# Side-chain swaps in a nanobody against a regulator of nucleoside diphosphate kinase

A surface that mixes hydrophobic side chains with polar loops poses a double problem. A binder has to cover the greasy groups while compensating any charges and backbone amides that it takes away from water. Such a site, on the regulator of nucleoside diphosphate kinase from Sporomusaceae, was the target for a 126-residue nanobody.

Target sequence (possibly one domain of the protein): MRKITMKGLIRVSKTIFITSSDKEKLLKMIGLEKEFHVGDKDYLQNLGRELEQAVVVQPEEIPGDVITMRSQAVLQDLDNDEQMTWTLVYPAEADLAENKISVLAPVGTAMLGYRVGDVVNWEIPSGLIRLQVKEILFQPEASGNFEL

Starting nanobody: EVQLVESGGGLVQPGGSLRLSCAASGRSFSDYSMAWFRQAPGQEREFVAGISHDGDSTLYADSVRGRFTNSRDNSKNTLYLQMNSLRAEDTAVYYCAAVNFLLLGDYRVEGLYQYWGQGTLVTVSS

All structures and effects here came from comparing computer predictions of the interface, and none was measured. Numbering runs sequentially along each chain and follows no antibody scheme.

In the starting model, the nanobody's CDR1 lay against target residues I124 to S126, and CDR2 against the target loop holding V38 and G39. CDR3 reached the target's F36, V38, W86, A94, L96, V107, W122 and I124. Each variant carried one swap in the nanobody and was compared with the current lead, the best design up to that point.

## Y113V

Y113V, in CDR3, was predicted to weaken binding sharply. The tyrosine had only grazed the target's L96, yet with valine the complex could not be modelled with confidence. So slight a contact did not explain the loss. The aromatic ring may have supported the shape of CDR3 in a way that a small, branched side chain could not.

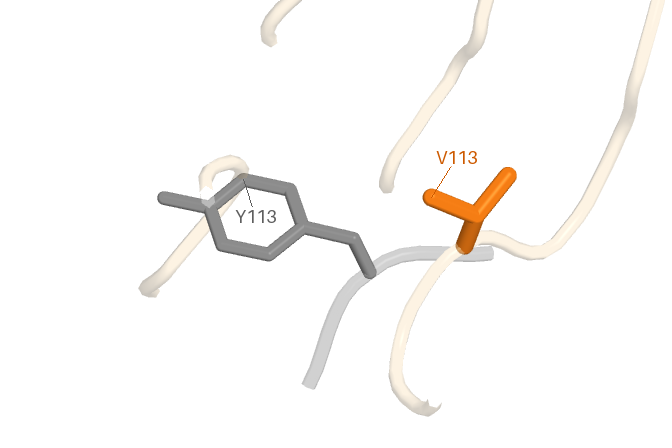
Y113V is shown with no target residue near enough to draw, in close-up colours of gray for the old side chain, orange for the new and blue for the target. Each close-up shows one of several predicted models, with close polar atoms joined by dashes; the text goes by what most predictions agree on, which may be fewer bonds.

## D31N

The CDR1 swap D31N gave a poorer predicted binder. Aspartate had rested against the target's I124 and S126, hydrogen bonding to both the side chain and the backbone of S126. Asparagine kept only the side-chain bond. Elsewhere, the nanobody's S57 lost its hold on target V38 and G39, and its L102 left target I124.

The two side chains are nearly the same size, but asparagine replaces a charged, accepting oxygen with a donating NH2 group. The target loop therefore seemed to prefer a carboxylate.

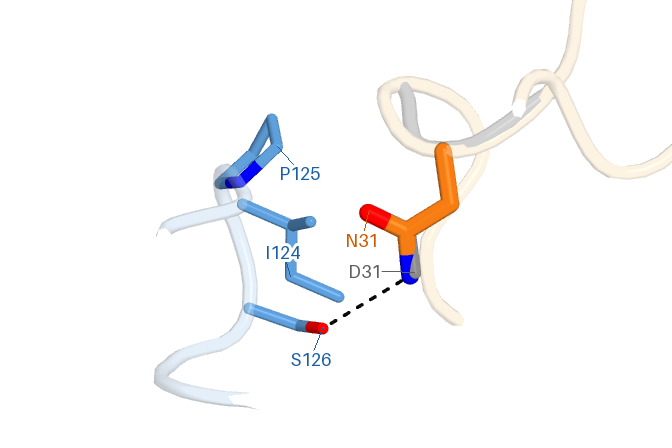
D31N is shown beside target residues I124, P125 and S126.

## G105A

With G105A in CDR3, the modelled interface improved. Glycine had made only glancing contact with the target's E33, L104 and A105, whereas alanine settled against the target's L104 and A105. The added methyl group probably filled a small hydrophobic space, and it may also have limited the flexibility of the loop. This variant became the current lead.

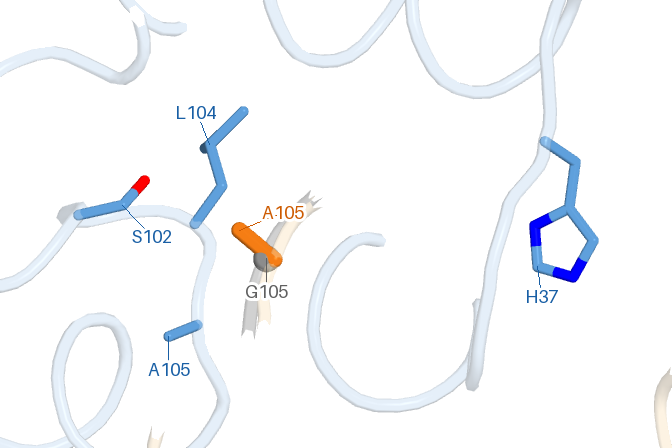
G105A is shown with target residues H37, S102, L104 and A105.

## G111K

G111K, further along CDR3, was predicted to strengthen binding. In the current lead's model, the glycine merely brushed the target's L96. Lysine lay along the target's D95 and formed a salt bridge with it, while the main chain at position 111 hydrogen bonded to that of L96, as it had in the starting model.

Lysine suits an exposed acid because its methylene groups can cover surface while its tip supplies the opposite charge. That pairing was the likely source of the gain, and the current lead became G105A/G111K.

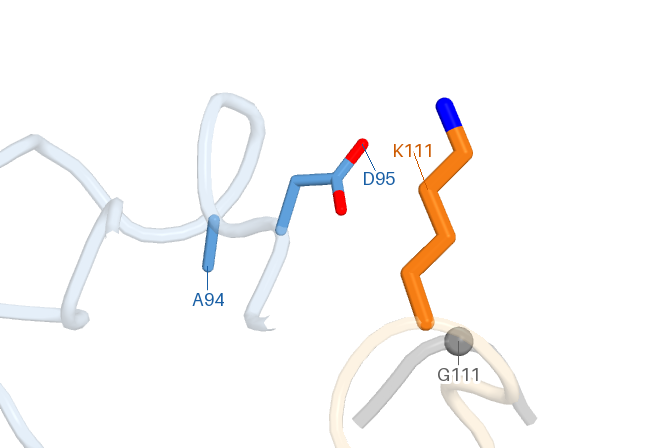
G111K is shown next to target residues A94 and D95.

## S57D

Predicted binding was essentially unchanged by S57D in CDR2. Serine had only skimmed the target's G39 in this lead, and aspartate sat more closely against it. The closer fit brought no salt bridge or hydrogen bond, so the new charge apparently had little to gain. Serine was retained.

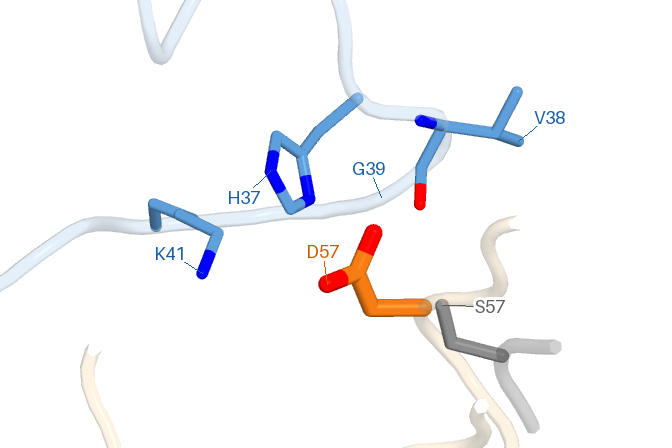
S57D is shown with target residues H37, V38, G39 and K41.

## D106V

The modelled interface deteriorated greatly with D106V. This CDR3 aspartate had no consistent contact with the target, and valine came only marginally into contact with the target's E33. The nanobody's L103 gained a contact with target L96, which did not rescue the variant. These small changes could not account for the result, suggesting that aspartate acted indirectly, perhaps on the loop's conformation.

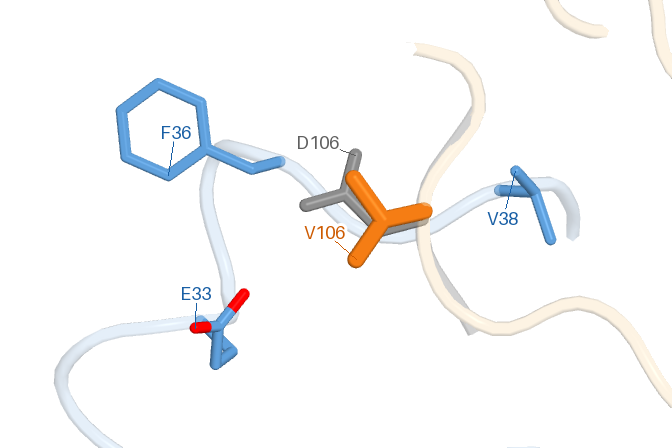
D106V is shown with target residues E33, F36 and V38.

## D106S

D106S also produced a far poorer predicted binder. The nanobody adopted a different pose, in which the serine lightly touched the target's W86. Since a small polar residue and a hydrophobic one both fared badly, simple polarity was evidently not enough. The carboxylate itself may have helped organize CDR3, although the contacts with the target could not establish this. D106 stayed.

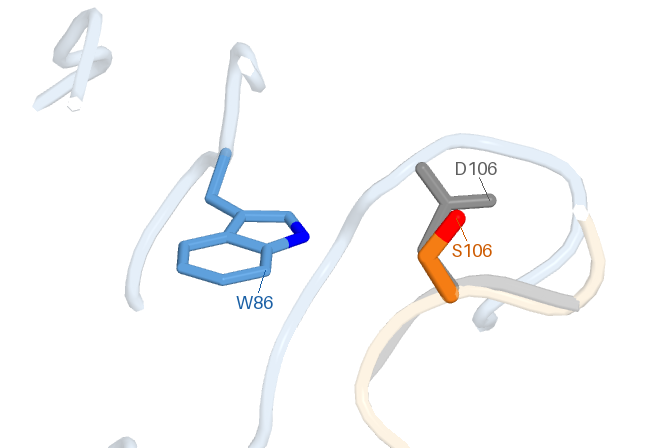
D106S is shown near target W86, with the previous binder superimposed on the new pose.

## L112E

A better predicted binder resulted from L112E in CDR3. Leucine had leaned against the target's A94, and glutamate did the same. Nearby, the nanobody's L103 gained contact with target L96 while its Q114 lost it.

No new salt bridge or hydrogen bond explained the improvement. Plausibly, glutamate's methylene groups preserved the contact with A94 while its charged end tolerated water better than leucine had. The current lead was now G105A/G111K/L112E.

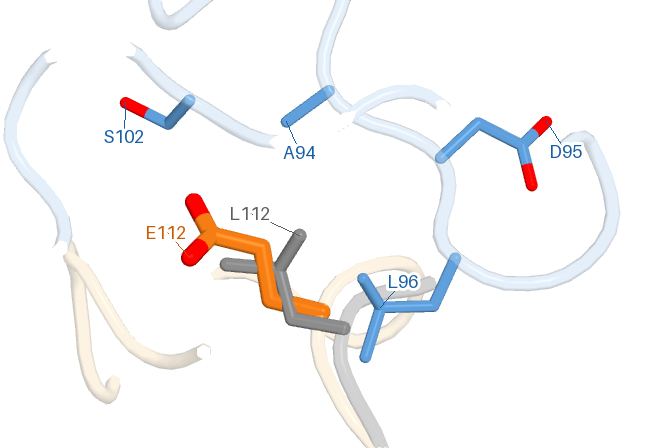
L112E is shown with target residues A94, D95, L96 and S102.

## S57G

S57G left the modelled interface about as good as before. In this lead, the CDR2 serine touched the target's V38 and hydrogen bonded to the backbone of G39, and glycine maintained neither interaction. With aspartate also tolerated, position 57 appeared to contribute little. An exposed hydrogen bond can be worth almost nothing when water replaces it readily. The swap was not adopted.

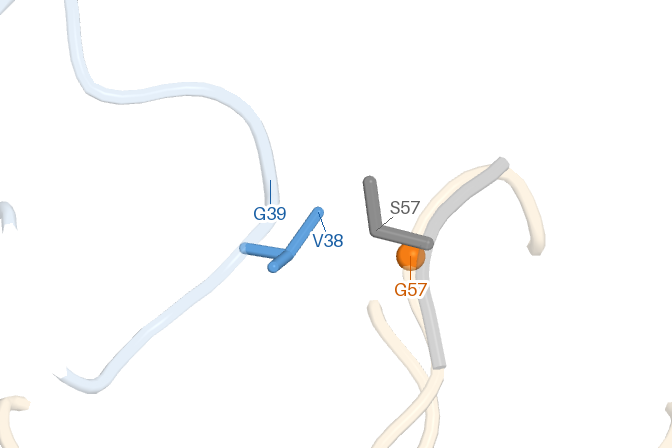
S57G is shown beside target residues V38 and G39.

## T58V

The neighbouring CDR2 swap, T58V, had no appreciable effect on predicted binding. Threonine had been at the fringe of the target's V38, and valine made no lasting contact. Exchanging a hydroxyl for a methyl preserved the branched shape, and this peripheral position seemed indifferent to the change in polarity. Threonine remained.

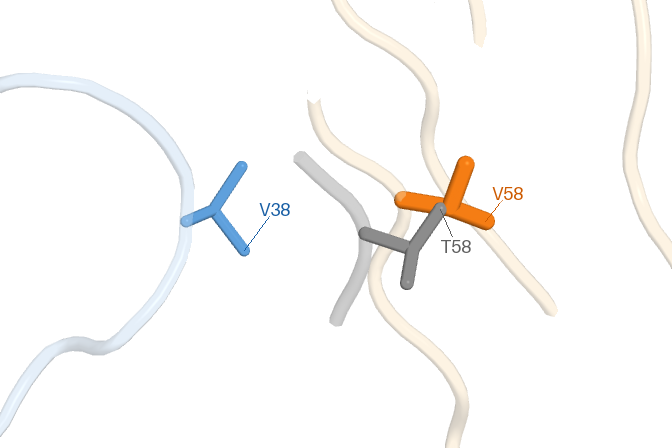
T58V is shown with target residue V38.

## S28A

S28A, in CDR1, was neither a better nor a poorer predicted binder. Serine and alanine each made only faint contact with the target's S126. The hydroxyl had formed no hydrogen bond across the interface, which probably explained why it was dispensable. The current lead stood.

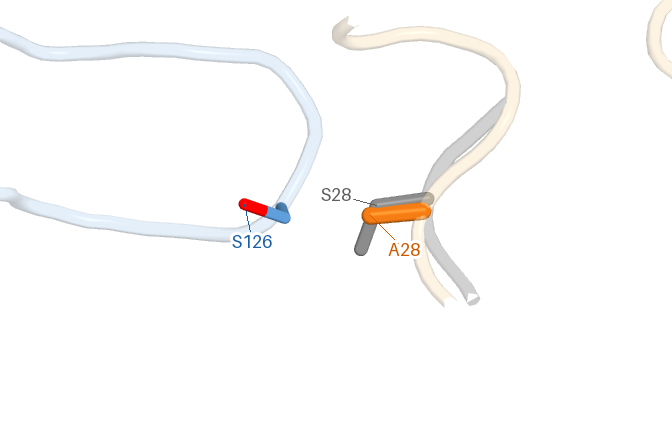
S28A is shown near target residue S126.

## E112N

E112N was predicted to weaken binding. Where the CDR3 glutamate had rested against the target's A94, asparagine only grazed A94 and L96. This swap removed both a charge and a methylene group. Leucine and glutamate had each maintained the A94 contact, so the loss might have reflected too little nonpolar stem, though charge could also have mattered. Glutamate was kept.

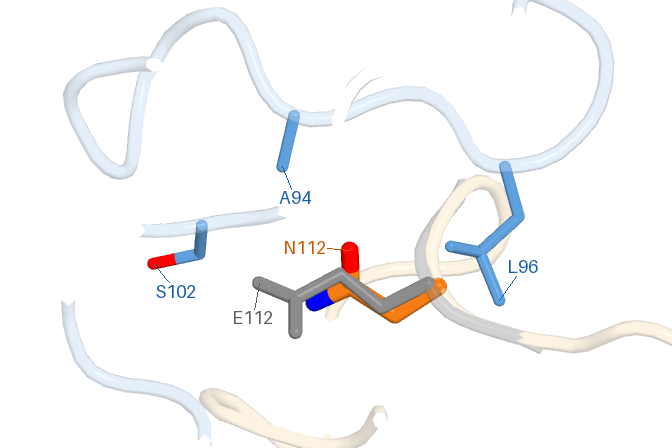
E112N is shown with target residues A94, L96 and S102.

## L104D

The modelled interface worsened when L104D was introduced into CDR3. Leucine and aspartate both lay at the edge of the target's Y43, A105 and P106, and the nanobody's L103 even gained a contact with target I101. The contacts thus offered no direct explanation. One possibility was that a carboxylate lost some hydration near these largely nonpolar residues without finding a partner. The leucine was retained.

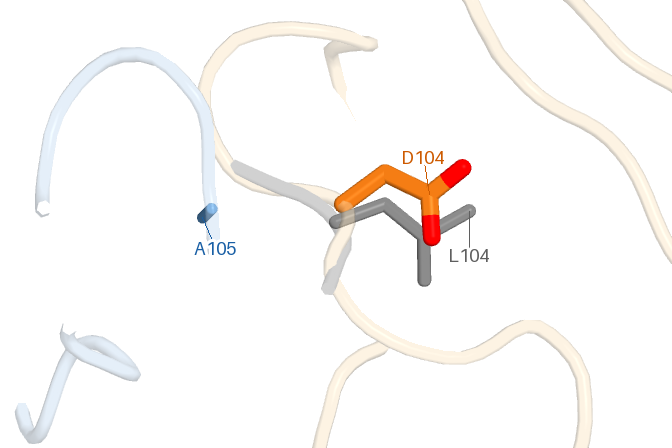
The nanobody's L104D swap is shown beside target residue A105.

## S28G

Predicted binding held steady with S28G. Glycine gave up the serine's faint contact with the target's S126 at no evident cost. Together with the alanine variant, this suggested that the interface needed little from the side chain at this CDR1 position. The current lead was unchanged.

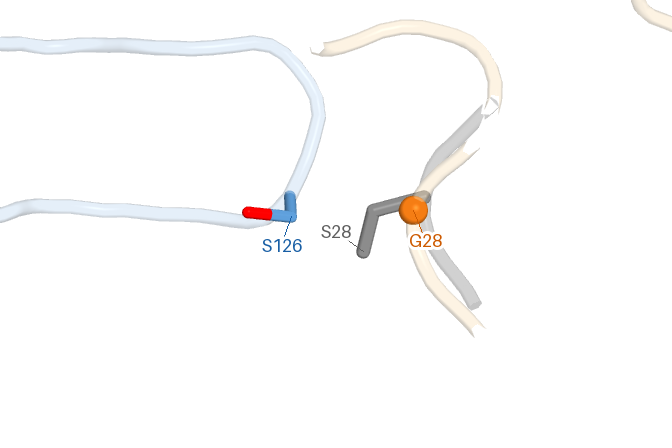
S28G is shown with target residue S126.

## A105P

A105P, in CDR3, made a much poorer predicted binder. The nanobody's alanine had fitted against the target's L104 and A105, and in this lead its backbone also hydrogen bonded to target H37. Proline kept the hydrophobic contacts and added one with target S102, but the hydrogen bond disappeared, as did the contact between the nanobody's E112 and target A94.

Proline lacks a backbone NH and restricts the main chain, and either feature could have disturbed CDR3. Alanine, which stayed, probably offered more surface than glycine without proline's constraints.

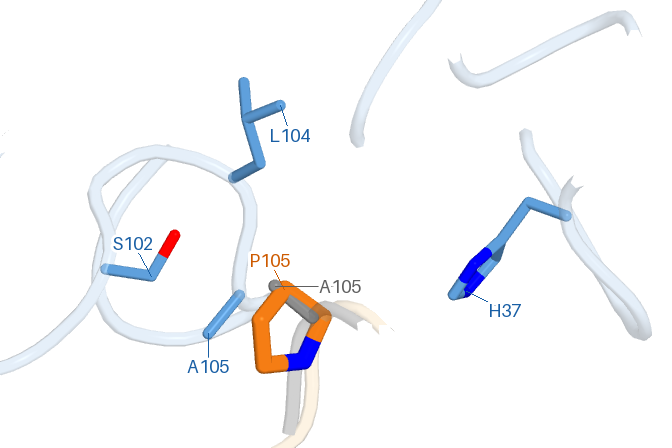
The nanobody's A105P swap is shown with target residues H37, S102, L104 and A105.

## E112D

E112D was predicted to weaken binding severely. Like asparagine, aspartate only brushed the target's A94 and L96, losing glutamate's firmer contact with A94. Because the charge was conserved, this variant isolated the effect of shortening the side chain.

Glutamate's extra methylene probably provided the contact and held the carboxylate farther from the nonpolar surface. A charge drawn in too close might also explain why aspartate cost more than neutral asparagine. Glutamate remained in place.

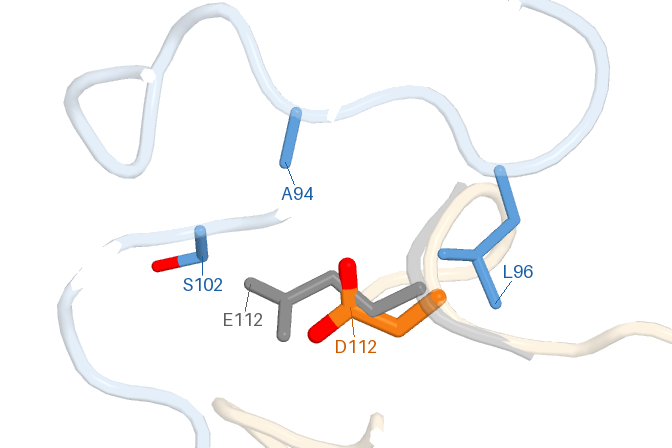
E112D is shown with target residues A94, L96 and S102.

## Y107N

The CDR3 swap Y107N made little difference to predicted binding. Tyrosine had lain against the target's V38. Asparagine kept that contact and added a hydrogen bond to the V38 backbone, while the nanobody's S52 also came into contact with V38. These gains may have offset the loss of the aromatic ring, but they gave no net advantage, and tyrosine was kept.

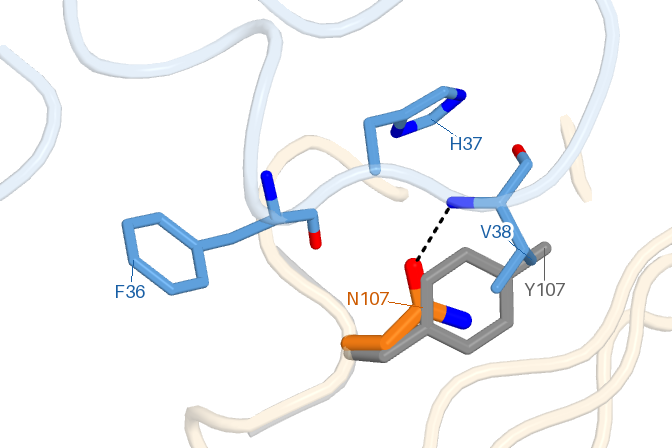
Y107N is shown with target residues F36, H37 and V38.

## G105A/G111K/L112E

The best design overall carried G105A/G111K/L112E, all in CDR3. It was a far better predicted binder than the starting nanobody, and its interface was modelled with confidence.

Final sequence: EVQLVESGGGLVQPGGSLRLSCAASGRSFSDYSMAWFRQAPGQEREFVAGISHDGDSTLYADSVRGRFTNSRDNSKNTLYLQMNSLRAEDTAVYYCAAVNFLLLADYRVEKEYQYWGQGTLVTVSS

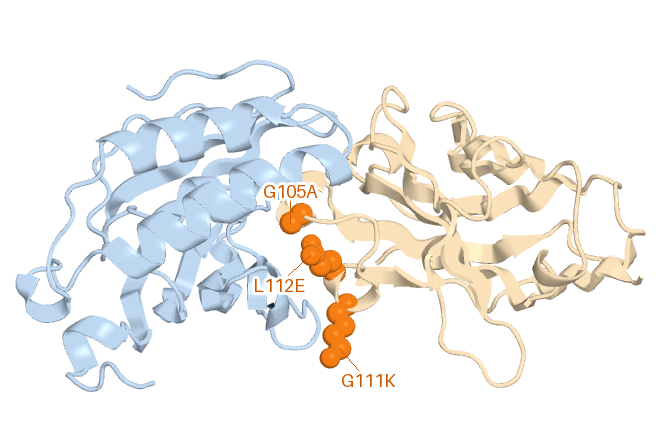
The final complex is shown with the target in pale blue, the nanobody in pale orange and the side chains that differ from the start as orange spheres.

## What the predictions favored at this site

CDR3 carried most of the modelled interface. Its F101, L102 and L103 covered the target's hydrophobic W86, L96, V107, W122 and I124, with main-chain pairing between nanobody L102 and target V107. The nanobody's R108 met target F36, its L59 met V38, and its S30 and H53 flanked P125. None of these positions was varied, so their importance was inferred from contacts alone.

Among the nanobody positions tested, the predictions favored alanine at 105 against the target's L104 and A105, lysine at 111 opposite target D95, and the longer acid, glutamate, at 112 beside target A94. They also favored keeping aspartate at 31 to hydrogen bond with target S126. The nanobody's L104, D106 and Y113 were worth preserving despite having little or no direct contact, whereas positions 28, 57, 58 and 107 accepted the alternatives tried.

The predictions disfavored an amide in place of the acid at 31, a carboxylate at 104, proline at 105, loss of the acid at 106, short polar side chains at 112 and valine at 113. Overall, they favored a binder that covered the hydrophobic patch, matched the length and charge of its side chains to the surrounding loops, and kept the residues likely to hold CDR3 in shape.